A nanobody against a Chloroflexota response regulator

We start with a nanobody resting against a largely helical face of its target, a response regulator transcription factor from Chloroflexota, or possibly one domain of it. All structures and outcomes here come from a prediction model and may not reflect real binding.

The target: MYFSKTSREPFRILIVDDSPSVRESLGWLLQAEAGLTVAGDAANGADAISQVSKLKPDVVILDIELPDTDGFTVTRQLKALSNPPLVVLLSIHSDTLSKQRATEAGCDAFVEKGLGWPKLLSTLKKILTDSNQISNN

The starting binder: EVQLVESGGGLVQAGGSLRLFCAASGFTFSDYNIAWLRQAPGKRREWVALIDTDGDTYYADSVKDRFTISRDNAKNTVSLQMNSLKPEDTAIYFCAREDGLKLSLWGQGTQVTVSS

A model of the two together, with the target as the first chain:
């Protein structure tokens, strides 16, 4: 299974996490997938908002814990845009309350960090496939 | 203490095969997702293959159907069988432990050179 808007237009991803090592690792993991590319990264919520406006990514992978705000707040701000990106929230924990807050904020998916790359990749494939089908109809 | 050591690299002609190994000491591979990554001259490092804790395998599109990642629990090793090698596969190959979307604990890498 592969990602595609078209064969020549990869989906553009913004990575938002305050850990440089997580941003670097996700960069390596995402850049290797056909149909995906990393458009940029951000270390905090304010920079994430600015980068979305500048880069207009298709997907924002967003950590819930940020130094200036939380990922739920950033999600609500991004979803209020006229052409909002898809938002995948990342959490160290997958408790019911965090999942509820993610849904209420309007995220497109919620992924527990501890489940690793295979879970994030399968989630990305699913939300991009679903979004592409809805757009085509 | 906790270490990863890659081996098995070398010079091979295009169309050939090579098998890489990653040996762990100080921890058990079956408890972690283990990834192979590579870095070609002048390129960014990219992931190649991953085996998860359930034993399921995942591959980058560029190597799918040519490379096979596997685990040998008795030897506490992970291997990468590389078939139908192309000059584009020339790179330093690294194994890494994947922990919560963070690729940590690296070996020094093993050079694979594919000549035409």
């Amino acid at each position: 299974m592969y990602f595609s808007k078209t064969s020549r237009e990869p989906f553009r991803i913004l990575i938002v996490d305050d850990s440089p090592s997580v941003r670097e690792s996700l960069g390596w993991l995402l850049q290797a997938e056909a149909g995906l590319t990393v458009a940029g990264d951000a270390a905090n919520g304010a920079d994430a908002i600015s980068q979305v406006s500048k880069l207009k990514p298709d997907v924002v992978i967003l950590d819930i814990e940020l130094p200036d705000t939380d990922g739920f707040t950033v999600t609500r701000q991004l979803k209020a845009l006229s052409n909002p990106p898809l938002v995948v929230l990342l959490s160290i924990h997958s408790d019911t309350l965090s999942k509820q807050r993610a849904t209420e904020a309007g995220c497109d998916a919620f992924v527990e960090k501890g489940l690793g790359w295979p879970k994030l990749l399968s989630t990305l494939k699913k939300i991009l496939t679903d979004s592409n089908q809805i757009s085509n109809n | 203490e906790v270490q990863l050591v890659e081996s098995g690299g070398g010079l091979v002609q295009a169309g050939g095969s090579l098998r890489l190994f990653c040996a762990a000491s100080g921890f058990t591979f079956s408890d972690y997702n283990i990834a192979w990554l590579r870095q070609a001259p002048g390129k960014r490092r990219e992931w190649v293959a991953l085996i998860d804790t359930d034993g399921d395998t995942y591959y980058a599109d560029s190597v799918k159907d040519r490379f096979t990642i596997s685990r040998d629990n008795a030897k506490n090793t992970v291997s990468l069988q590389m078939n139908s090698l192309k000059p584009e596969d020339t790179a330093i190959y690294f194994c890494a432990r994947e922990d919560g979307l963070k690729l940590s604990l690296w070996g020094q890498g093993t050079q694979v050179t594919v000549s035409s």

Numbering runs sequentially along each chain, without an antibody scheme. The binder's CDR3 loop sets L101 among the target's L26, L90, K113, G116, W117 and L120, while L103 lies against the target's S25, W28 and L29. From CDR2, L50 and Y58 cover the target's P118. The framework joins in, with L37, R45 and W106 around the target's W28, and W47 reaching its L29 and W117. Every edit is to the binder, and each mutant is built on the running best and compared with it.

Carrying L50Y/Y58D, plus G100Q in CDR3, the binder is predicted to attach about as firmly as before. Tyrosine takes over leucine's contact with the target's W117 and P118, and aspartate still touches P118. Glutamine leans on the target's K113, which glycine only grazed, while the binder's E98 loses its hydrogen bond to the W117 backbone. We keep the starting design.

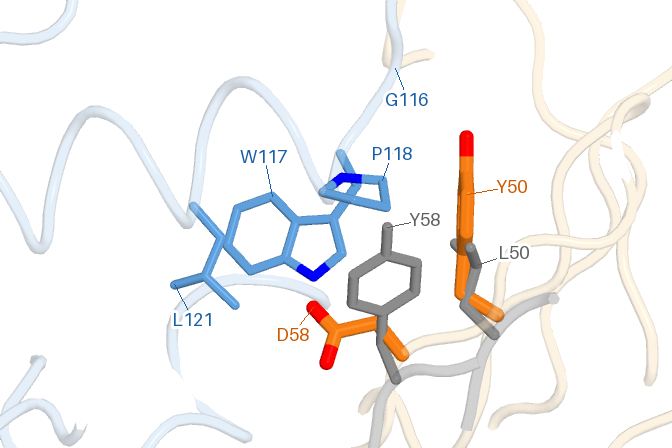
L50Y and Y58D near the target's W117 and P118, with old side chains gray, new ones orange and target residues blue. Only one of the repeated predictions is pictured each time, with dashes for its possible hydrogen bonds; some don't hold up in repeat predictions, and the text doesn't count them.

Modeling suggests that, upon L50I/D52L/E98M, the binder loses affinity. The pose shifts: residue 50 leaves the target's W117 and P118 for W28 and L29, and the new CDR2 leucine at 52 picks up P118. Methionine cannot make glutamate's side-chain hydrogen bond to W117. The added hydrophobic groups seem to rearrange the interface without improving it.

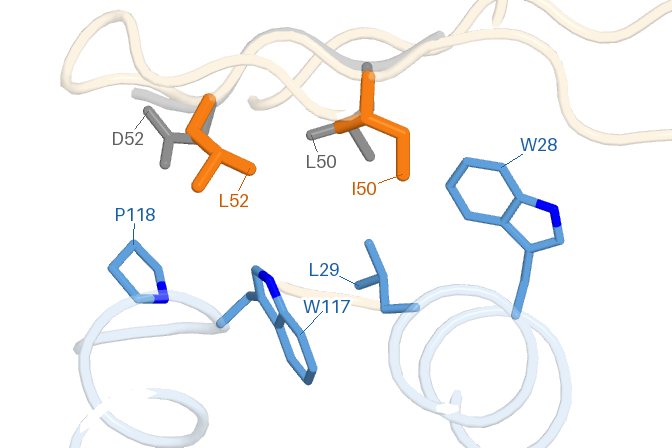
L50I and D52L by the target's W28, L29, W117 and P118, with the old binder laid onto the new pose.

With F29L/G100S/K102E, the binder appears in the model to bind more tightly. Lysine 102 merely lay against the target's S21; glutamate hydrogen-bonds to it and also reaches V22. S100 settles against the target's K113, and the binder's W47 gains a backbone-to-backbone hydrogen bond with the target's W28, though E98 loses its bond. Binder position 29, in CDR1, makes no steady contact either way. The new polar pairing is a plausible reason, but we cannot divide the credit. All three edits enter the running best.

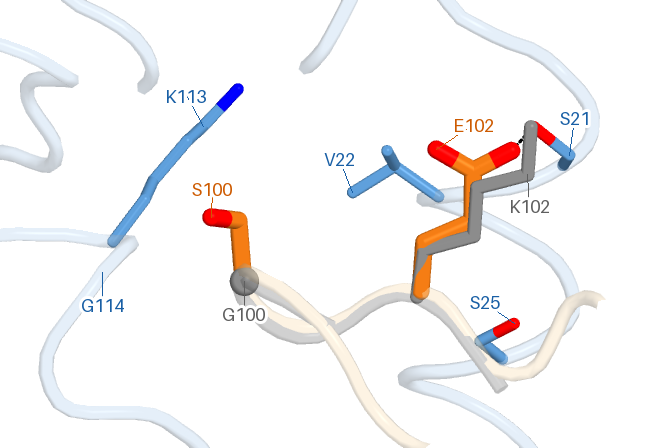
K102E and G100S beside the target's S21, V22 and K113.

After Y58I/E98I/L101V, the predicted affinity is much lower. Valine, shorter than leucine, keeps the target's L26 and G116 but no longer reaches L90, K113 or L120. I58 hardly meets P118, and as the pose shifts, I98 lands on the target's L29. An underfilled pocket may be part of the cost.

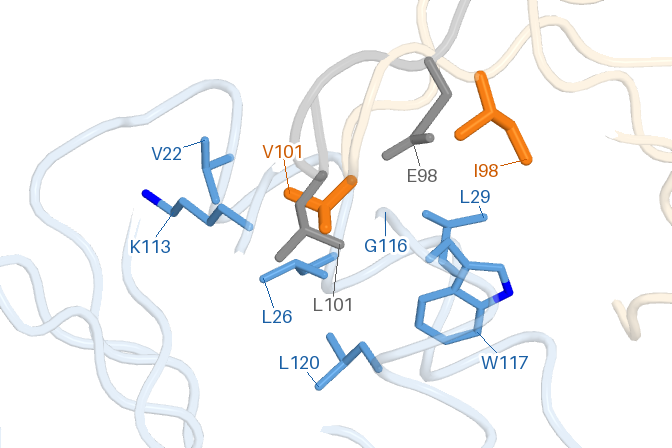
L101V and E98I among the target's L26, L29, G116 and L120.

Carrying S100G/L101S, the binder is expected to bind far worse than the running best. Glycine gives up most of the contact with the target's K113. Serine 101 hydrogen-bonds to the target's K113 and W117, but leucine's packing against L26, L90 and L120 is gone. The new bonds apparently cannot replace that buried hydrophobic surface.

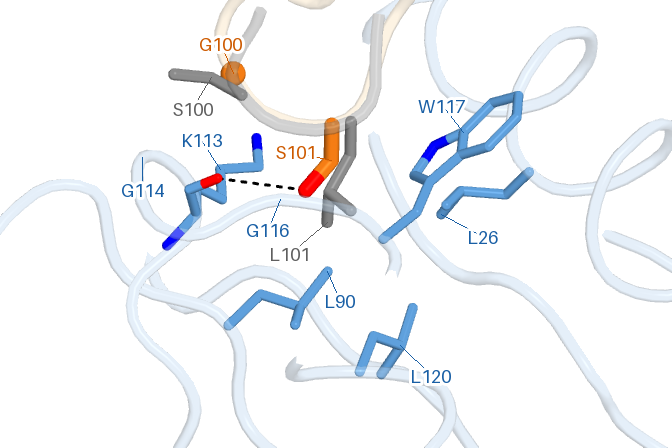
L101S and S100G near the target's L26, L90, K113 and L120.

Should the binder carry L50I/Y59R, its affinity is predicted to fall. Isoleucine still meets the target's W117 and P118, and arginine, in CDR2, drops tyrosine's faint contact with the target's E33. Farther off, the binder's L103 loses its packing and backbone hydrogen bond with the target's S25. The contacts at the edited positions explain little here.

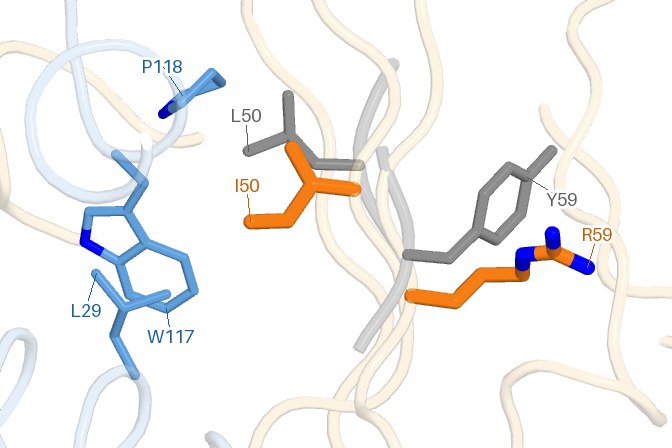
L50I and Y59R, with the target's L29, W117 and P118.

Carrying N33M/E102F, the binder is modelled as attaching much less firmly. Position 33, in CDR1, only skims the target in either form. Phenylalanine still covers the target's S21 and V22 but cannot hydrogen-bond to the serine, and the binder's W47 loses its bond to the target's W28. This suggests that the spot prefers a polar partner, although the methionine may contribute too.

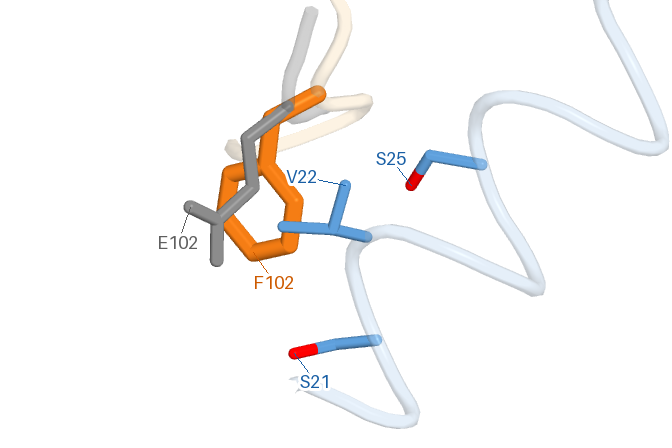
E102F against the target's S21, V22 and S25.

Modeling suggests that, upon Y59N/L103A, the binder gains affinity. N59 has no steady target contact. Alanine gives up leucine's packing against the target's S25 and L29, keeps W28 and the backbone hydrogen bond to S25, and now touches W117. In the framework, L37 also reaches the target's W117, and W47 reaches its L121. Perhaps the smaller side chain lets the surfaces settle closer together. Both edits join the running best.

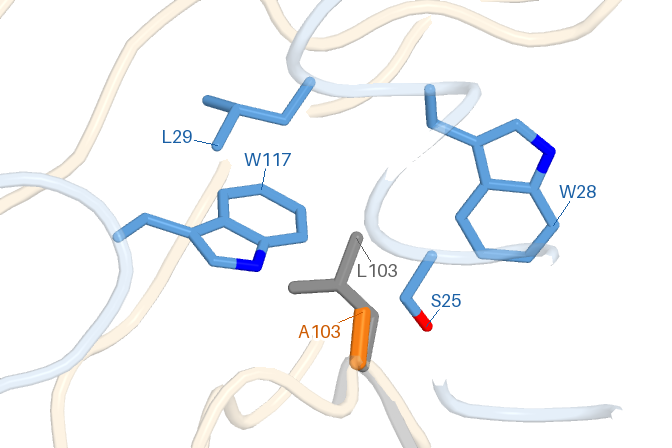
L103A among the target's S25, W28, L29 and W117.

With L50Y/Y58H, the binder appears to bind about as tightly, by prediction. Tyrosine again covers the target's W117 and P118, and histidine replaces one ring against P118 with another, a common way to pack against proline. The binder's E98 loses its hydrogen bond to W117, which had re-formed in the running best. Neither edit is kept.

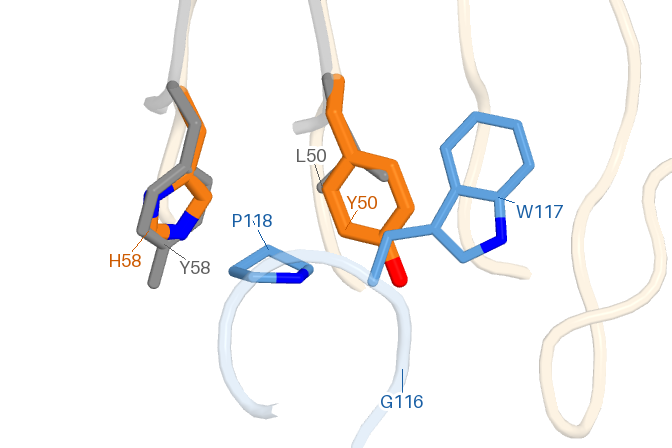
L50Y and Y58H over the target's W117 and P118.

After L50V/E98D, the computed affinity is far lower. Valine scarcely reaches the target's W117 and P118, which leucine covered. Aspartate preserves glutamate's contacts with the target's G116 and W117, hydrogen bond included, but the binder's W47 loses its backbone bond to the target's W28. Thinner packing at 50 is a likely contributor, though the shorter acid may matter as well.

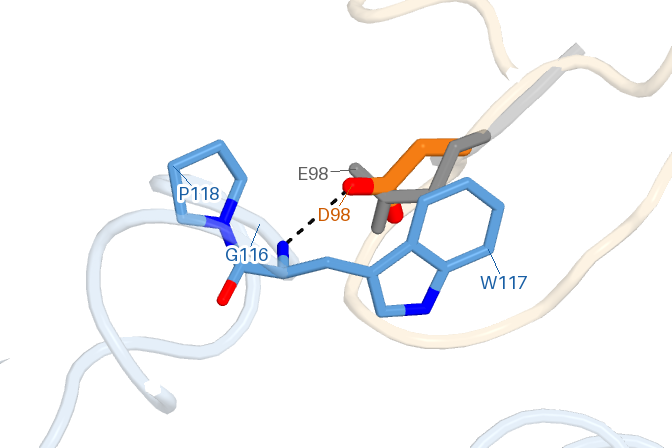
E98D beside the target's G116, W117 and P118.

Carrying Y58M/L101S, the binder is predicted to bind far worse than the running best. The model cannot place it reliably, so we have no new contacts to read. The edits remove the ring on the target's P118 and the leucine in the L26, L90 and L120 pocket, and a small polar serine presumably suits that pocket poorly.

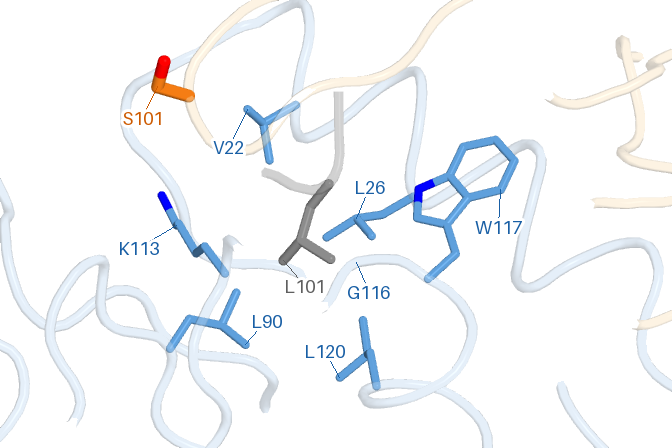
L101S near the target's L26, L90 and L120, with the mutant laid onto the earlier pose.

Should the binder carry Y58G/E98Q, its expected affinity drops sharply. Glycine has no side chain to lay on the target's P118, and glutamine leaves the target's G116 and W117 for W28 and L29. The binder shifts, and its R45 finds a salt bridge with the target's E24, which apparently does not make up for the lost arrangement.

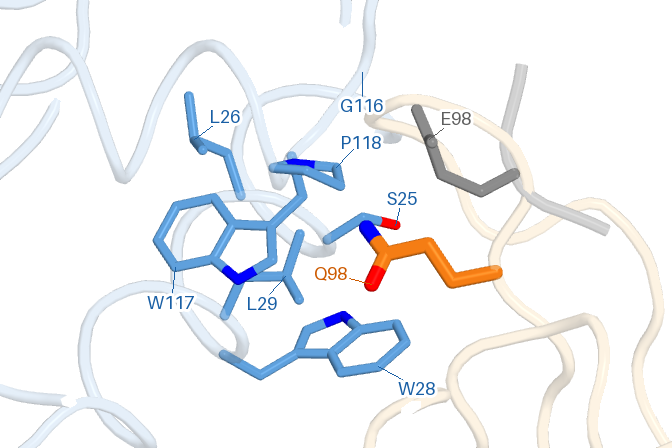
E98Q with the target's W28, L29, G116 and W117.

Carrying E98D/L101M/A103I, the binder is predicted to attach far less firmly. Methionine touches the same pocket residues as leucine but loses the backbone hydrogen bond to the target's W117, from which D98 also withdraws. Isoleucine keeps alanine's contacts, while the binder's W47 loses its bond to the target's W28. Extra bulk at 103 might hold the surfaces apart, but no edit is isolated.

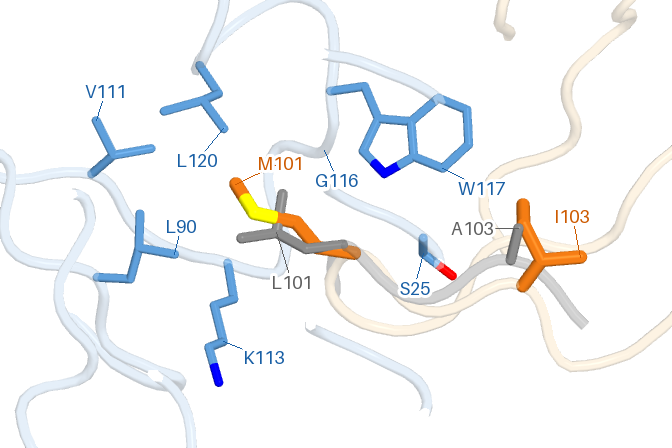
L101M and A103I among the target's S25, L90, W117 and L120.

Modeling suggests that, upon E98D/S100A/L101R, the binder loses much of its affinity, and no dependable pose emerges. These three positions had held the target's K113, G116 and W117. In the old pose, arginine would bring a positive charge into a largely hydrophobic pocket beside the target's lysine, a probable mismatch.

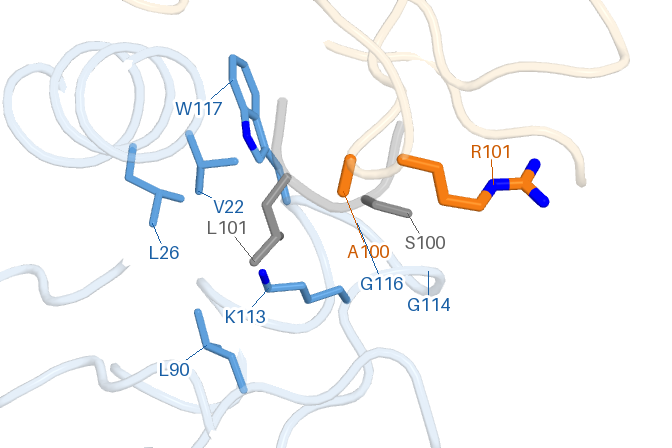
L101R and S100A near the target's L26, L90 and K113, with the mutant laid onto the earlier pose.

With Y58V/L101Y, the binder appears in the model to bind much less tightly. Valine still meets the target's P118, and tyrosine touches all of leucine's pocket partners. However, the backbone hydrogen bond from 101 moves from the target's W117 to S25, and the binder's E98 loses its bond to W117. The larger ring may fit only by displacing the loop.

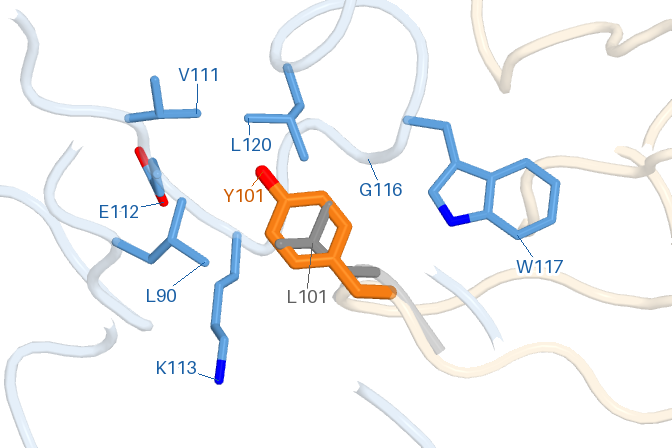
L101Y among the target's L90, K113, W117 and L120.

After A35W/L50Y, the predicted affinity is far lower. Alanine 35, in CDR1, only brushed the target's W117; tryptophan presses against the target's S25, W28 and L29. Y50 keeps leucine's contacts and adds a hydrogen bond to the W117 backbone, but the binder's L37 and W47 lose the target's W117 and L121, respectively. Since L50Y appeared in two mutants that held level, crowding by the tryptophan is the likelier cause.

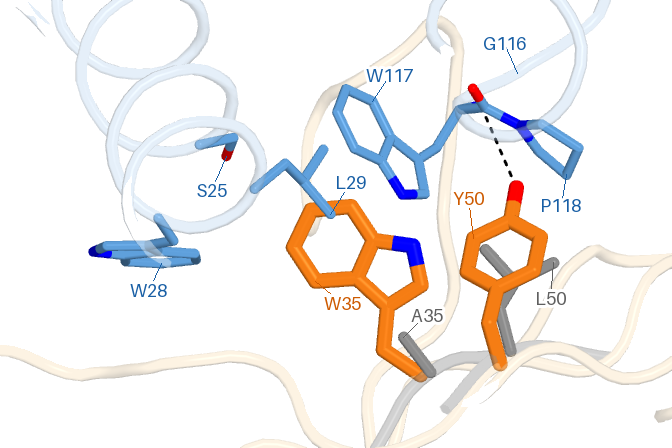
L50Y and A35W near the target's S25, W28, L29, W117 and P118.

The best design overall carries F29L/Y59N/G100S/K102E/L103A. It has a confidently modelled interface and is predicted to bind far better than the start.

Its sequence: EVQLVESGGGLVQAGGSLRLFCAASGFTLSDYNIAWLRQAPGKRREWVALIDTDGDTYNADSVKDRFTISRDNAKNTVSLQMNSLKPEDTAIYFCAREDSLEASLWGQGTQVTVSS

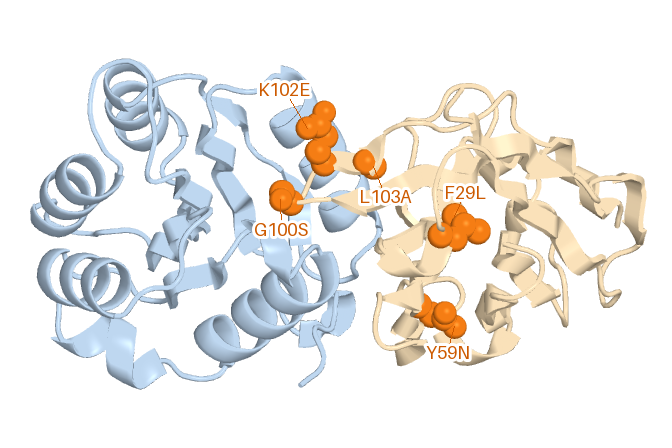
The whole final complex, with the target pale blue, the binder pale orange and side chains that differ from the start as orange spheres.

So what does this target want? With the caution that edits always came in groups, the predictions favor leucine at binder position 101, filling the pocket formed by the target's L26, L90 and L120. Every mutant with a smaller, larger, more flexible or charged residue there fared far worse. Around it they favor glutamate at 102 for the target's S21, serine at 100 against K113, and a small alanine at 103 beside W28 and W117. Glutamate is also preferred at 98, although its hydrogen bond can be lost without a net penalty.

Over the target's W117 and P118, the predictions favor leucine or tyrosine at 50, while position 58 accepts tyrosine or, alongside Y50, histidine or aspartate. The binder's L37, R45, W47 and W106 complete the interface around the target's W28. The things to avoid are isoleucine or valine at 50, a bulky residue at 35, and trading the polar side chains at 98 and 102 for hydrophobic ones.